# An antibody against a Uma2 family endonuclease, mutant by mutant

The surface this antibody covers is made mostly of loops, with some helical stretches and part of a strand, and it mixes charged side chains with nonpolar ones. It belongs to a Uma2 family endonuclease from Cyanophyceae, and the binder is an Fv, a pair of heavy and light variable domains. All structures and binding effects here come from computer models, and none is measured.

Target sequence: MKTQGTGYATAITLTQKLLEKQLGDKVLVRSQLPIQLGDSQPKSAIAVVVPDVLRYAGSHPVASEIYLLIEIADNNTLANDCEILGKRYARSKIEEYWVLDINGRQLHVFREPADDGYQSQMILSEDATVAILAFSNCTFTVREMLQP

Starting antibody: VH: DVQLQESGPSLVKPSQTLSLTCSVTGDSITNAAWSWIRKFPGNRLEYMGFVLILGSAYYNPSLKSRISITRDTSKNQYYLDLNSVTTEDTATYYCANDLLEYWGQGTLVTVSA VL: DIVLTQSPATLSVTPGNSVSLSCRASQSVENYLHWYQQKSHESPRLLIKYASYRESGIPSRFSGSGSGTDFTLSINSVETEDFGMYFCQQDLSILDTFGGGTKLEIK

Predicted complex (target, then binder):
Amino acid sequence: MKTQGTGYATAITLTQKLLEKQLGDKVLVRSQLPIQLGDSQPKSAIAVVVPDVLRYAGSHPVASEIYLLIEIADNNTLANDCEILGKRYARSKIEEYWVLDINGRQLHVFREPADDGYQSQMILSEDATVAILAFSNCTFTVREMLQP
Amino acid sequence: DVQLQESGPSLVKPSQTLSLTCSVTGDSITNAAWSWIRKFPGNRLEYMGFVLILGSAYYNPSLKSRISITRDTSKNQYYLDLNSVTTEDTATYYCANDLLEYWGQGTLVTVSA
Amino acid sequence: DIVLTQSPATLSVTPGNSVSLSCRASQSVENYLHWYQQKSHESPRLLIKYASYRESGIPSRFSGSGSGTDFTLSINSVETEDFGMYFCQQDLSILDTFGGGTKLEIK
């Protein structure tokens, strides 16, 4: 469970607002709420899931309901979020996973899950544009997820 | 309630392609991942593969060169194509969600000359 | 490949008695092991998920235990409706595998 510093909290808030603005009612954006992985219910920084709110009135989102998982990382958590959580999410068949590095001001984009981890990784600078694989016509700049 | 129903031919000749359809009701197929499973005579089950919510497909290595799983989101259907069948592909074919909670009723496909 | 070996292949039981069905994995599947029942001319029915969690609507006489490589499905006081095939299945790996099944039949 991550300590919530102001940099972490700001990145979550900026990212949630950005995704809600760009994607609207095509998704439900959940922050710091549980997902269902196997028999455990870890919390993620942000999960972009199949709408709507009442779908999750009786259960948390499972991997097949998740378009995108995002973790927010600092220098202390970046390696764990990329390697340990990345392998766990890939094995769970989550198709797209991002790690936002708030210290390095970069976005790690993981795709193509397999048993030994994600088979595709991109590292995007804050000046780069990105789109969610599921919504390729909705692009934004990595910097928009970060405090100025 | 999610319901799945298989459809397609009950008899296929050797060397042809077995093509099956799974029709899904009660939810959009873009809201889940979907699987094909078969049961051979003698009650052995084999997981054939699945398609994820973004359309990526994963296949049992024993079938890799012969299998294709695709979907048509406008029809709320997903498909199994199994090429170059032999009599050893005679089985009951099931569609199911990825977590194997909801299953179709199954369709027997016999491969014979 | 993760191989699941079920034993016995056939288990004969008088209704009212209790039985245990075994599933052994060739390598650890943690608790990603699930149990299914299949009666003649029906689709498989999920009984137990994640080794020990009974699916909604499944009678309490069914229970599961184990972790890692050795798993057991227990049926206390078998009823006539319980006869049929039982399969274990793992989904720790991206591609699922099934055990060979145990046939539960009347003695």

Numbering runs sequentially along each chain, and antibody residues are marked heavy or light.

## 1. Light Ile94Thr

What happens when light Ile94Thr puts a smaller, polar side chain in CDR-L3?

Prediction: A large loss, so the starting design stays. Light Ile94 lies against target Arg91, Lys93, Pro113, Ala114 and Asp115, and makes a backbone hydrogen bond with Asp115. The mutant cannot be placed reliably, so its contacts are unknown. Threonine keeps the branched shape but offers less nonpolar surface, which this site probably needs.

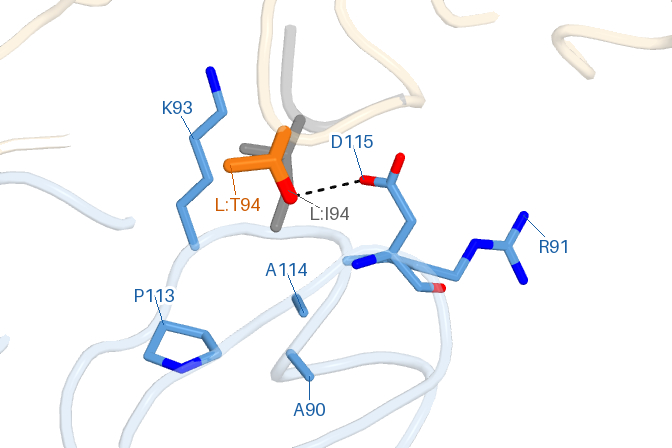
Light Ile94Thr near target Arg91, Lys93, Pro113 and Asp115, with the old side chain gray, the new one orange and target residues blue. Only one of the repeated predictions is pictured each time, with dashes for its possible hydrogen bonds; some don't hold up in repeat predictions, and the text doesn't count them.

## 2. Heavy Phe50Val/Leu52Tyr

How does heavy Phe50Val/Leu52Tyr fare, shrinking one side chain in CDR-H2 and enlarging another?

Prediction: It ranks worse and is dropped. Heavy Phe50 rests against target Lys93, a contact valine does not sustain, while tyrosine at heavy 52 meets target Glu95 as leucine did. Contacts also shift elsewhere: light Asp96 gains a salt bridge to Lys93, and heavy Tyr58 loses its hydrogen bond to the backbone of target Pro113. Either replacement could be responsible.

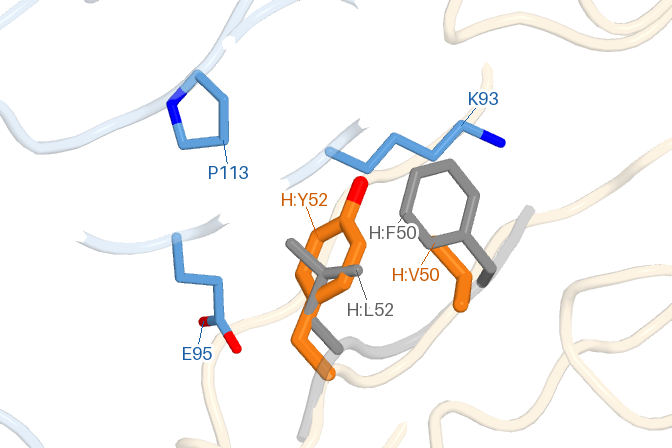
Heavy Phe50Val/Leu52Tyr with target Lys93, Glu95 and Pro113.

## 3. Heavy Ile53Leu/light Leu92Phe

What does heavy Ile53Leu/light Leu92Phe do by reshaping nonpolar side chains in CDR-H2 and CDR-L3?

Prediction: Affinity increases in the model, making this the best design so far. Heavy Ile53 touched target Ser64 and Tyr67, with a backbone hydrogen bond to Glu95. Leucine keeps only Tyr67 of these, but reaches target Val50, Glu65 and Ile66. Light Phe92 retains the contact with target Arg91 and adds a backbone hydrogen bond. Leucine may fit its patch better, and aromatic rings often suit arginine, but the two effects cannot be separated.

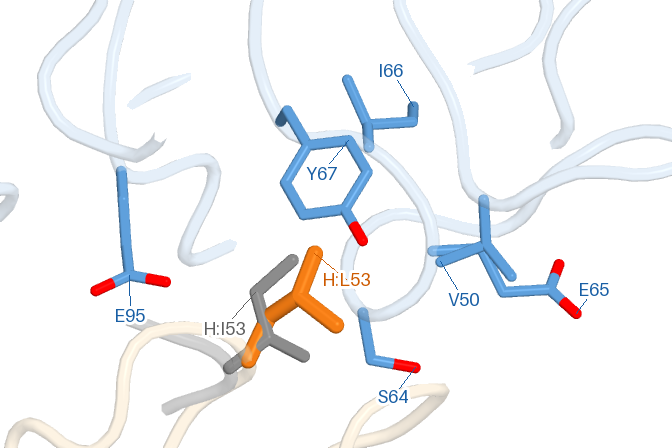
Heavy Ile53Leu among target Val50, Ser64, Glu65, Ile66, Tyr67 and Glu95.

## 4. Heavy Ser56Thr

Does the methyl group added to CDR-H2 by heavy Ser56Thr matter?

Prediction: The ranking is about the same, and serine stays. Serine only grazes target Glu95, whereas threonine forms a hydrogen bond with it. Such a bond may do little more than replace one with water.

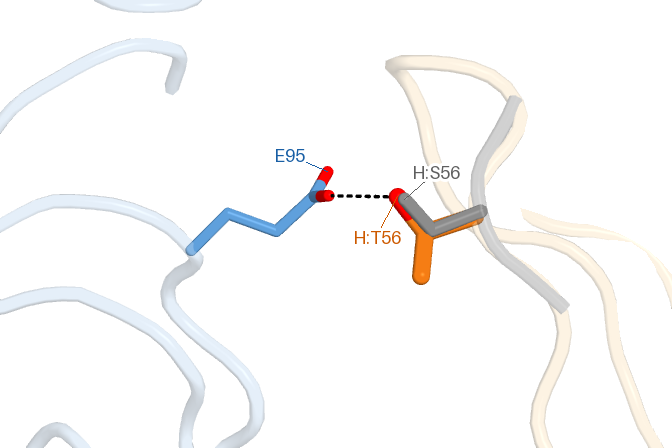
Heavy Ser56Thr beside target Glu95.

## 5. Heavy Leu99Ile

What follows when heavy Leu99Ile moves a side-chain branch closer to the CDR-H3 backbone?

Prediction: The modelled interaction gets weaker, so leucine is kept. Its faint contact with target Val62 disappears, and heavy Leu53 loses touch with target Ile66. Leucine's shape may help position the neighbouring loops, although these small contact changes explain little.

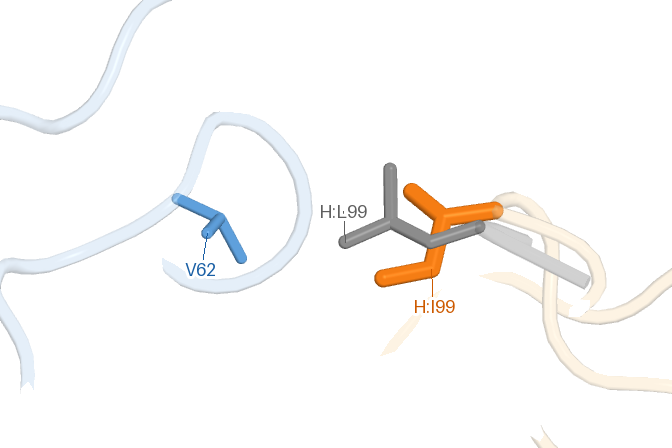
Heavy Leu99Ile beside target Val62.

## 6. Heavy Leu54Glu

How does the target respond to the charge that heavy Leu54Glu brings to CDR-H2?

Prediction: The mutant comes out far behind and is discarded. Heavy Leu54 nestles against target Tyr67, Glu95, Leu133 and Ala134, with a backbone hydrogen bond to Glu95. Glutamate yields no dependable binding arrangement. A negative charge is probably costly among nonpolar groups and beside another carboxylate.

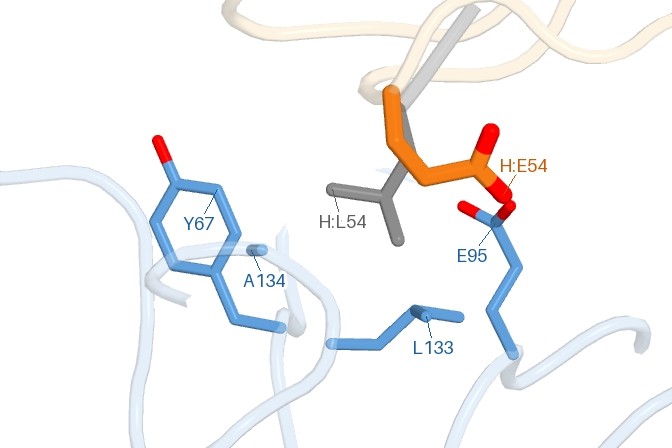
Heavy Leu54Glu, laid onto the earlier design's pose, with target Tyr67, Glu95, Leu133 and Ala134.

## 7. Heavy Tyr58Asn/Leu99Ile

What comes of heavy Tyr58Asn/Leu99Ile, which pairs a smaller CDR-H2 residue with isoleucine in CDR-H3?

Prediction: A loss, and neither replacement is kept. Heavy Tyr58 brushes target Pro113 and heavy Leu99 brushes target Val62, while neither new residue holds a contact. Since heavy Leu99Ile also ranks worse alone, asparagine's own effect is unclear.

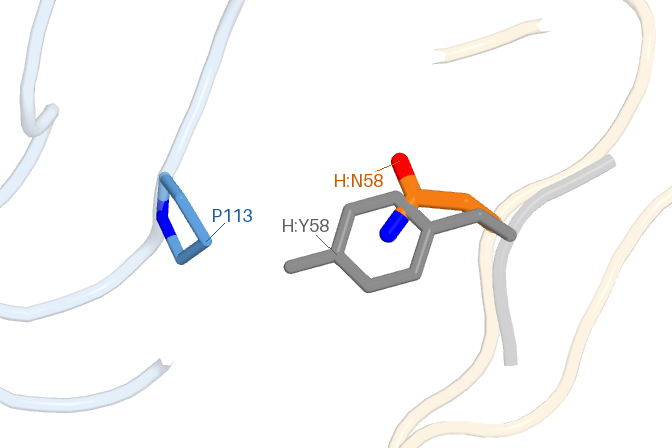
Heavy Tyr58Asn near target Pro113.

## 8. Heavy Ser28Leu/Ala32Gly/Ala33Tyr

Where does remodelling CDR-H1 with heavy Ser28Leu/Ala32Gly/Ala33Tyr lead?

Prediction: To a gain, and all three replacements enter the best design so far. Heavy 28 makes no lasting target contact either way, and heavy 32 still only skims target Ser64. Heavy Ala33 also skimmed Ser64, but tyrosine lies against target Ala63, Ser64 and Lys93 and hydrogen-bonds to the Lys93 backbone. Heavy Leu53 and Leu54 give up some contacts. Tyrosine's reach is the likeliest source of the gain, though it is not tested alone.

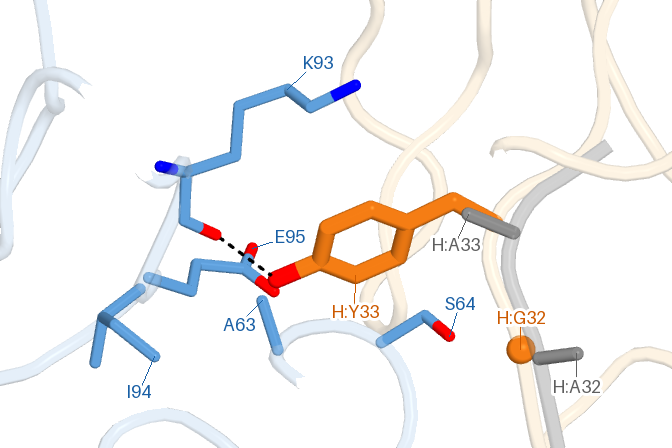
Heavy Ala32Gly/Ala33Tyr with target Ala63, Ser64, Lys93, Ile94 and Glu95.

## 9. Light Tyr32Asp/Phe92Trp

What is the effect of light Tyr32Asp/Phe92Trp, an acid in CDR-L1 and a larger ring in CDR-L3?

Prediction: No real change, so the pair is set aside. Light 32 trades its contact with target Gly38 for a glancing one with target Arg91, without forming a salt bridge. Tryptophan meets Arg91 as phenylalanine did. Both replacements may be tolerated, or their effects may cancel.

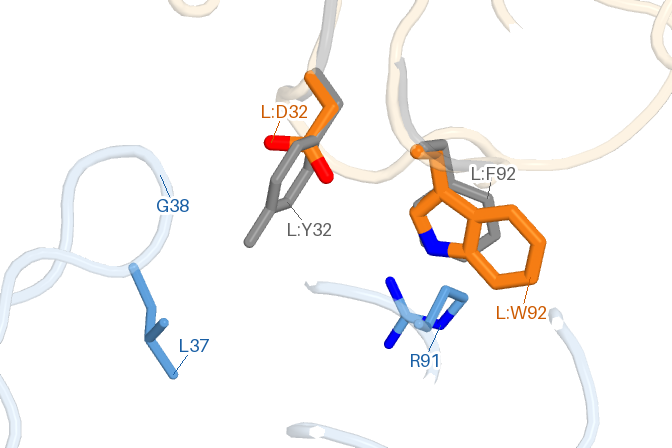
Light Tyr32Asp/Phe92Trp with target Leu37, Gly38 and Arg91.

## 10. Light Tyr50Met/Phe92Tyr

How does light Tyr50Met/Phe92Tyr compare, removing a ring from CDR-L2 and adding a hydroxyl to CDR-L3?

Prediction: It ranks about level and is not adopted. Methionine covers target Gly38 and Asp39 as tyrosine did. Light Tyr92 stays against target Arg91 and adds a backbone hydrogen bond, while heavy Tyr33 loses target Ala63. Light 92 seems to accept various aromatic rings.

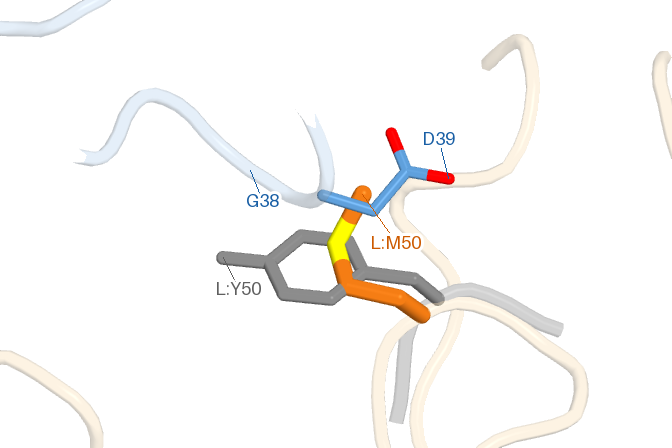
Light Tyr50Met beside target Gly38 and Asp39.

## 11. Heavy Leu52Ser

What happens when heavy Leu52Ser swaps a nonpolar CDR-H2 side chain for a small hydroxyl?

Prediction: The modelled interaction gets stronger, and serine joins the best design so far. Leucine merely leaned on target Glu95, whereas serine hydrogen-bonds to it. Heavy Leu53 shifts toward target Val50, Glu65 and Ile66, giving up Ser64 and a backbone bond to Glu95, and heavy Tyr33 loses target Ala63. A compact donor probably suits the carboxylate and leaves the loop room to settle.

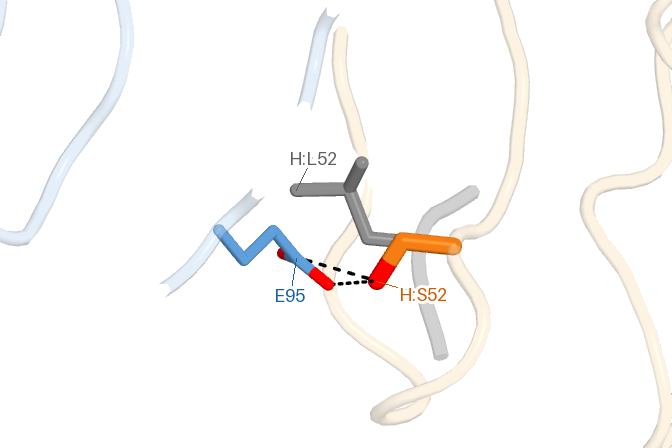
Heavy Leu52Ser beside target Glu95.

## 12. Heavy Tyr58Asp/light Tyr50Gly

What results from replacing tyrosines in CDR-H2 and CDR-L2 with heavy Tyr58Asp/light Tyr50Gly?

Prediction: Computed affinity decreases, and both tyrosines stay. Heavy Tyr58 by now touches and hydrogen-bonds to target Glu95, and light Tyr50 covers target Gly38 and Asp39. Neither new residue keeps hold of the target, though heavy Ser56 picks up a hydrogen bond to Glu95. Lost surface at either site could be the cause, as could repulsion between aspartate and Glu95.

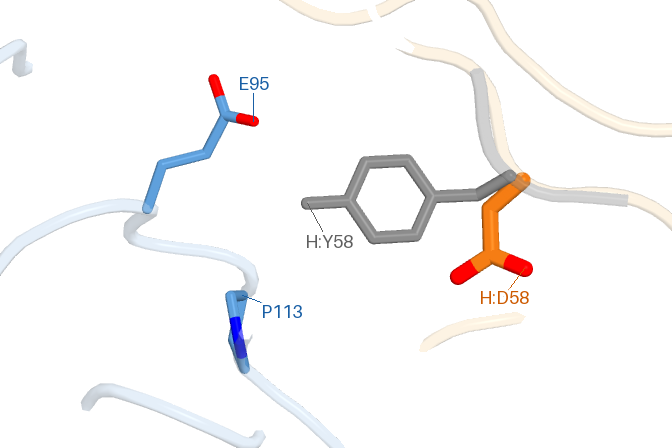
Heavy Tyr58Asp near target Glu95 and Pro113.

## 13. Light Tyr53Ile

How much difference does light Tyr53Ile make in CDR-L2?

Prediction: Hardly any, and tyrosine remains. It lies against target Asp39 and hydrogen-bonds to it, while isoleucine makes only marginal contact. That bond appears to contribute little.

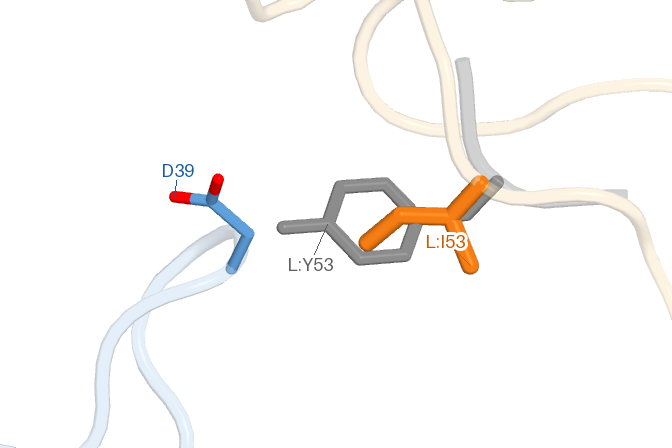
Light Tyr53Ile beside target Asp39.

## 14. Heavy Ser56His

What does an imidazole ring do in CDR-H2 when introduced by heavy Ser56His?

Prediction: The ranking holds roughly steady, so serine is retained. Histidine turns a faint contact with target Glu95 into a hydrogen bond and also reaches target Leu133. As with threonine, added contacts here bring no clear predicted benefit.

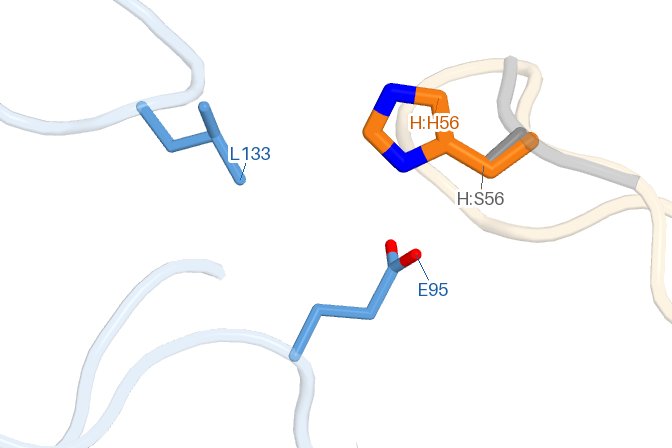
Heavy Ser56His with target Glu95 and Leu133.

## 15. Heavy Phe50Leu/light Tyr50Val

How do aliphatic side chains serve in CDR-H2 and CDR-L2, as in heavy Phe50Leu/light Tyr50Val?

Prediction: This mutant comes out behind and is not kept. Heavy 50 still meets target Lys93, and light 50 still meets target Gly38 and Asp39, so the contacts do not explain the loss. Smaller side chains may cover the same partners less fully. Both mutants lacking heavy Phe50 rank worse, but each carries another replacement.

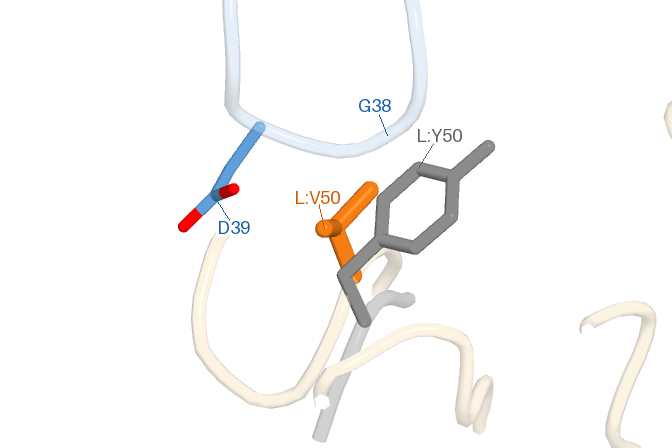
Light Tyr50Val beside target Gly38 and Asp39.

## 16. Heavy Ser52His

What happens when heavy Ser52His exchanges one CDR-H2 hydrogen-bond donor for another?

Prediction: Modelled affinity decreases sharply, and serine stays. Histidine keeps the hydrogen bond to target Glu95 and also presses against that residue. However, heavy Tyr33 no longer lies against target Lys93, and heavy Tyr58 loses its bond to Glu95, although light Ser93 gains one to target Asp115. The ring probably crowds its neighbours, consistent with serine outranking leucine and with the loss in the mutant carrying tyrosine here.

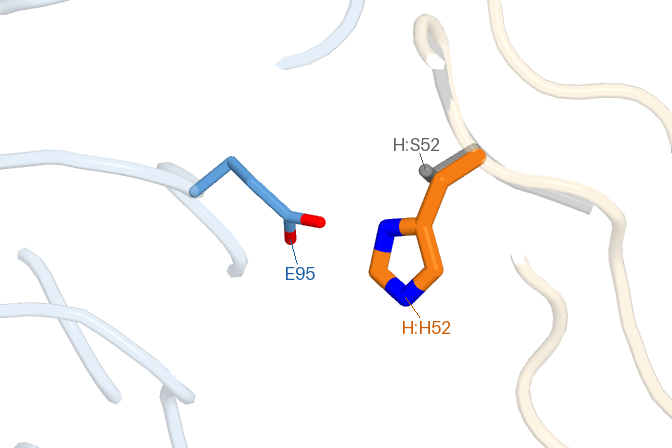
Heavy Ser52His beside target Glu95.

## What this target wants

The best design overall is mutant 11, which ranks far better than the start and has a confidently predicted interface. It carries heavy Ser28Leu/Ala32Gly/Ala33Tyr/Leu52Ser/Ile53Leu and light Leu92Phe.

Final antibody: VH: DVQLQESGPSLVKPSQTLSLTCSVTGDLITNGYWSWIRKFPGNRLEYMGFVSLLGSAYYNPSLKSRISITRDTSKNQYYLDLNSVTTEDTATYYCANDLLEYWGQGTLVTVSA VL: DIVLTQSPATLSVTPGNSVSLSCRASQSVENYLHWYQQKSHESPRLLIKYASYRESGIPSRFSGSGSGTDFTLSINSVETEDFGMYFCQQDFSILDTFGGGTKLEIK

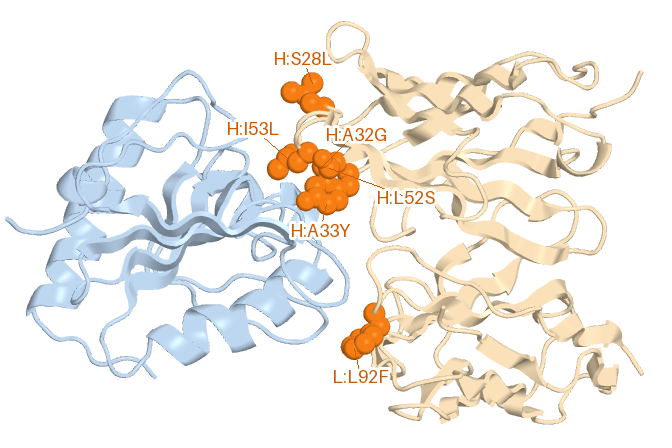
The final complex, with the target pale blue, the antibody pale orange and side chains that differ from the start as orange spheres.

The predictions favor nonpolar side chains at light 94, where isoleucine lies between target Arg91, Lys93 and Pro113, and at heavy 54, where leucine meets target Leu133 and Ala134. Beside target Glu95, they favor a small hydrogen-bond donor at heavy 52. Leucine is preferred to isoleucine at heavy 99.

With less certainty, because these replacements come in combinations, they favor heavy Tyr33 and Phe50 against target Lys93, heavy Leu53 against target Val50 and Tyr67, heavy Tyr58 beside Glu95, an aromatic light 92 against Arg91, and a sizeable light 50 over target Gly38 and Asp39. Salt bridges from heavy Asp27 to target Arg55 and from heavy Asp98 to Lys93 are present in both the starting and final models, but go untested.

Heavy 56 and light 53 tolerate the replacements tried, so an extra hydrogen bond is no guarantee of a predicted gain. The changes the predictions most disfavor are polar threonine at light 94, a negative charge at heavy 54 and a bulky ring at heavy 52.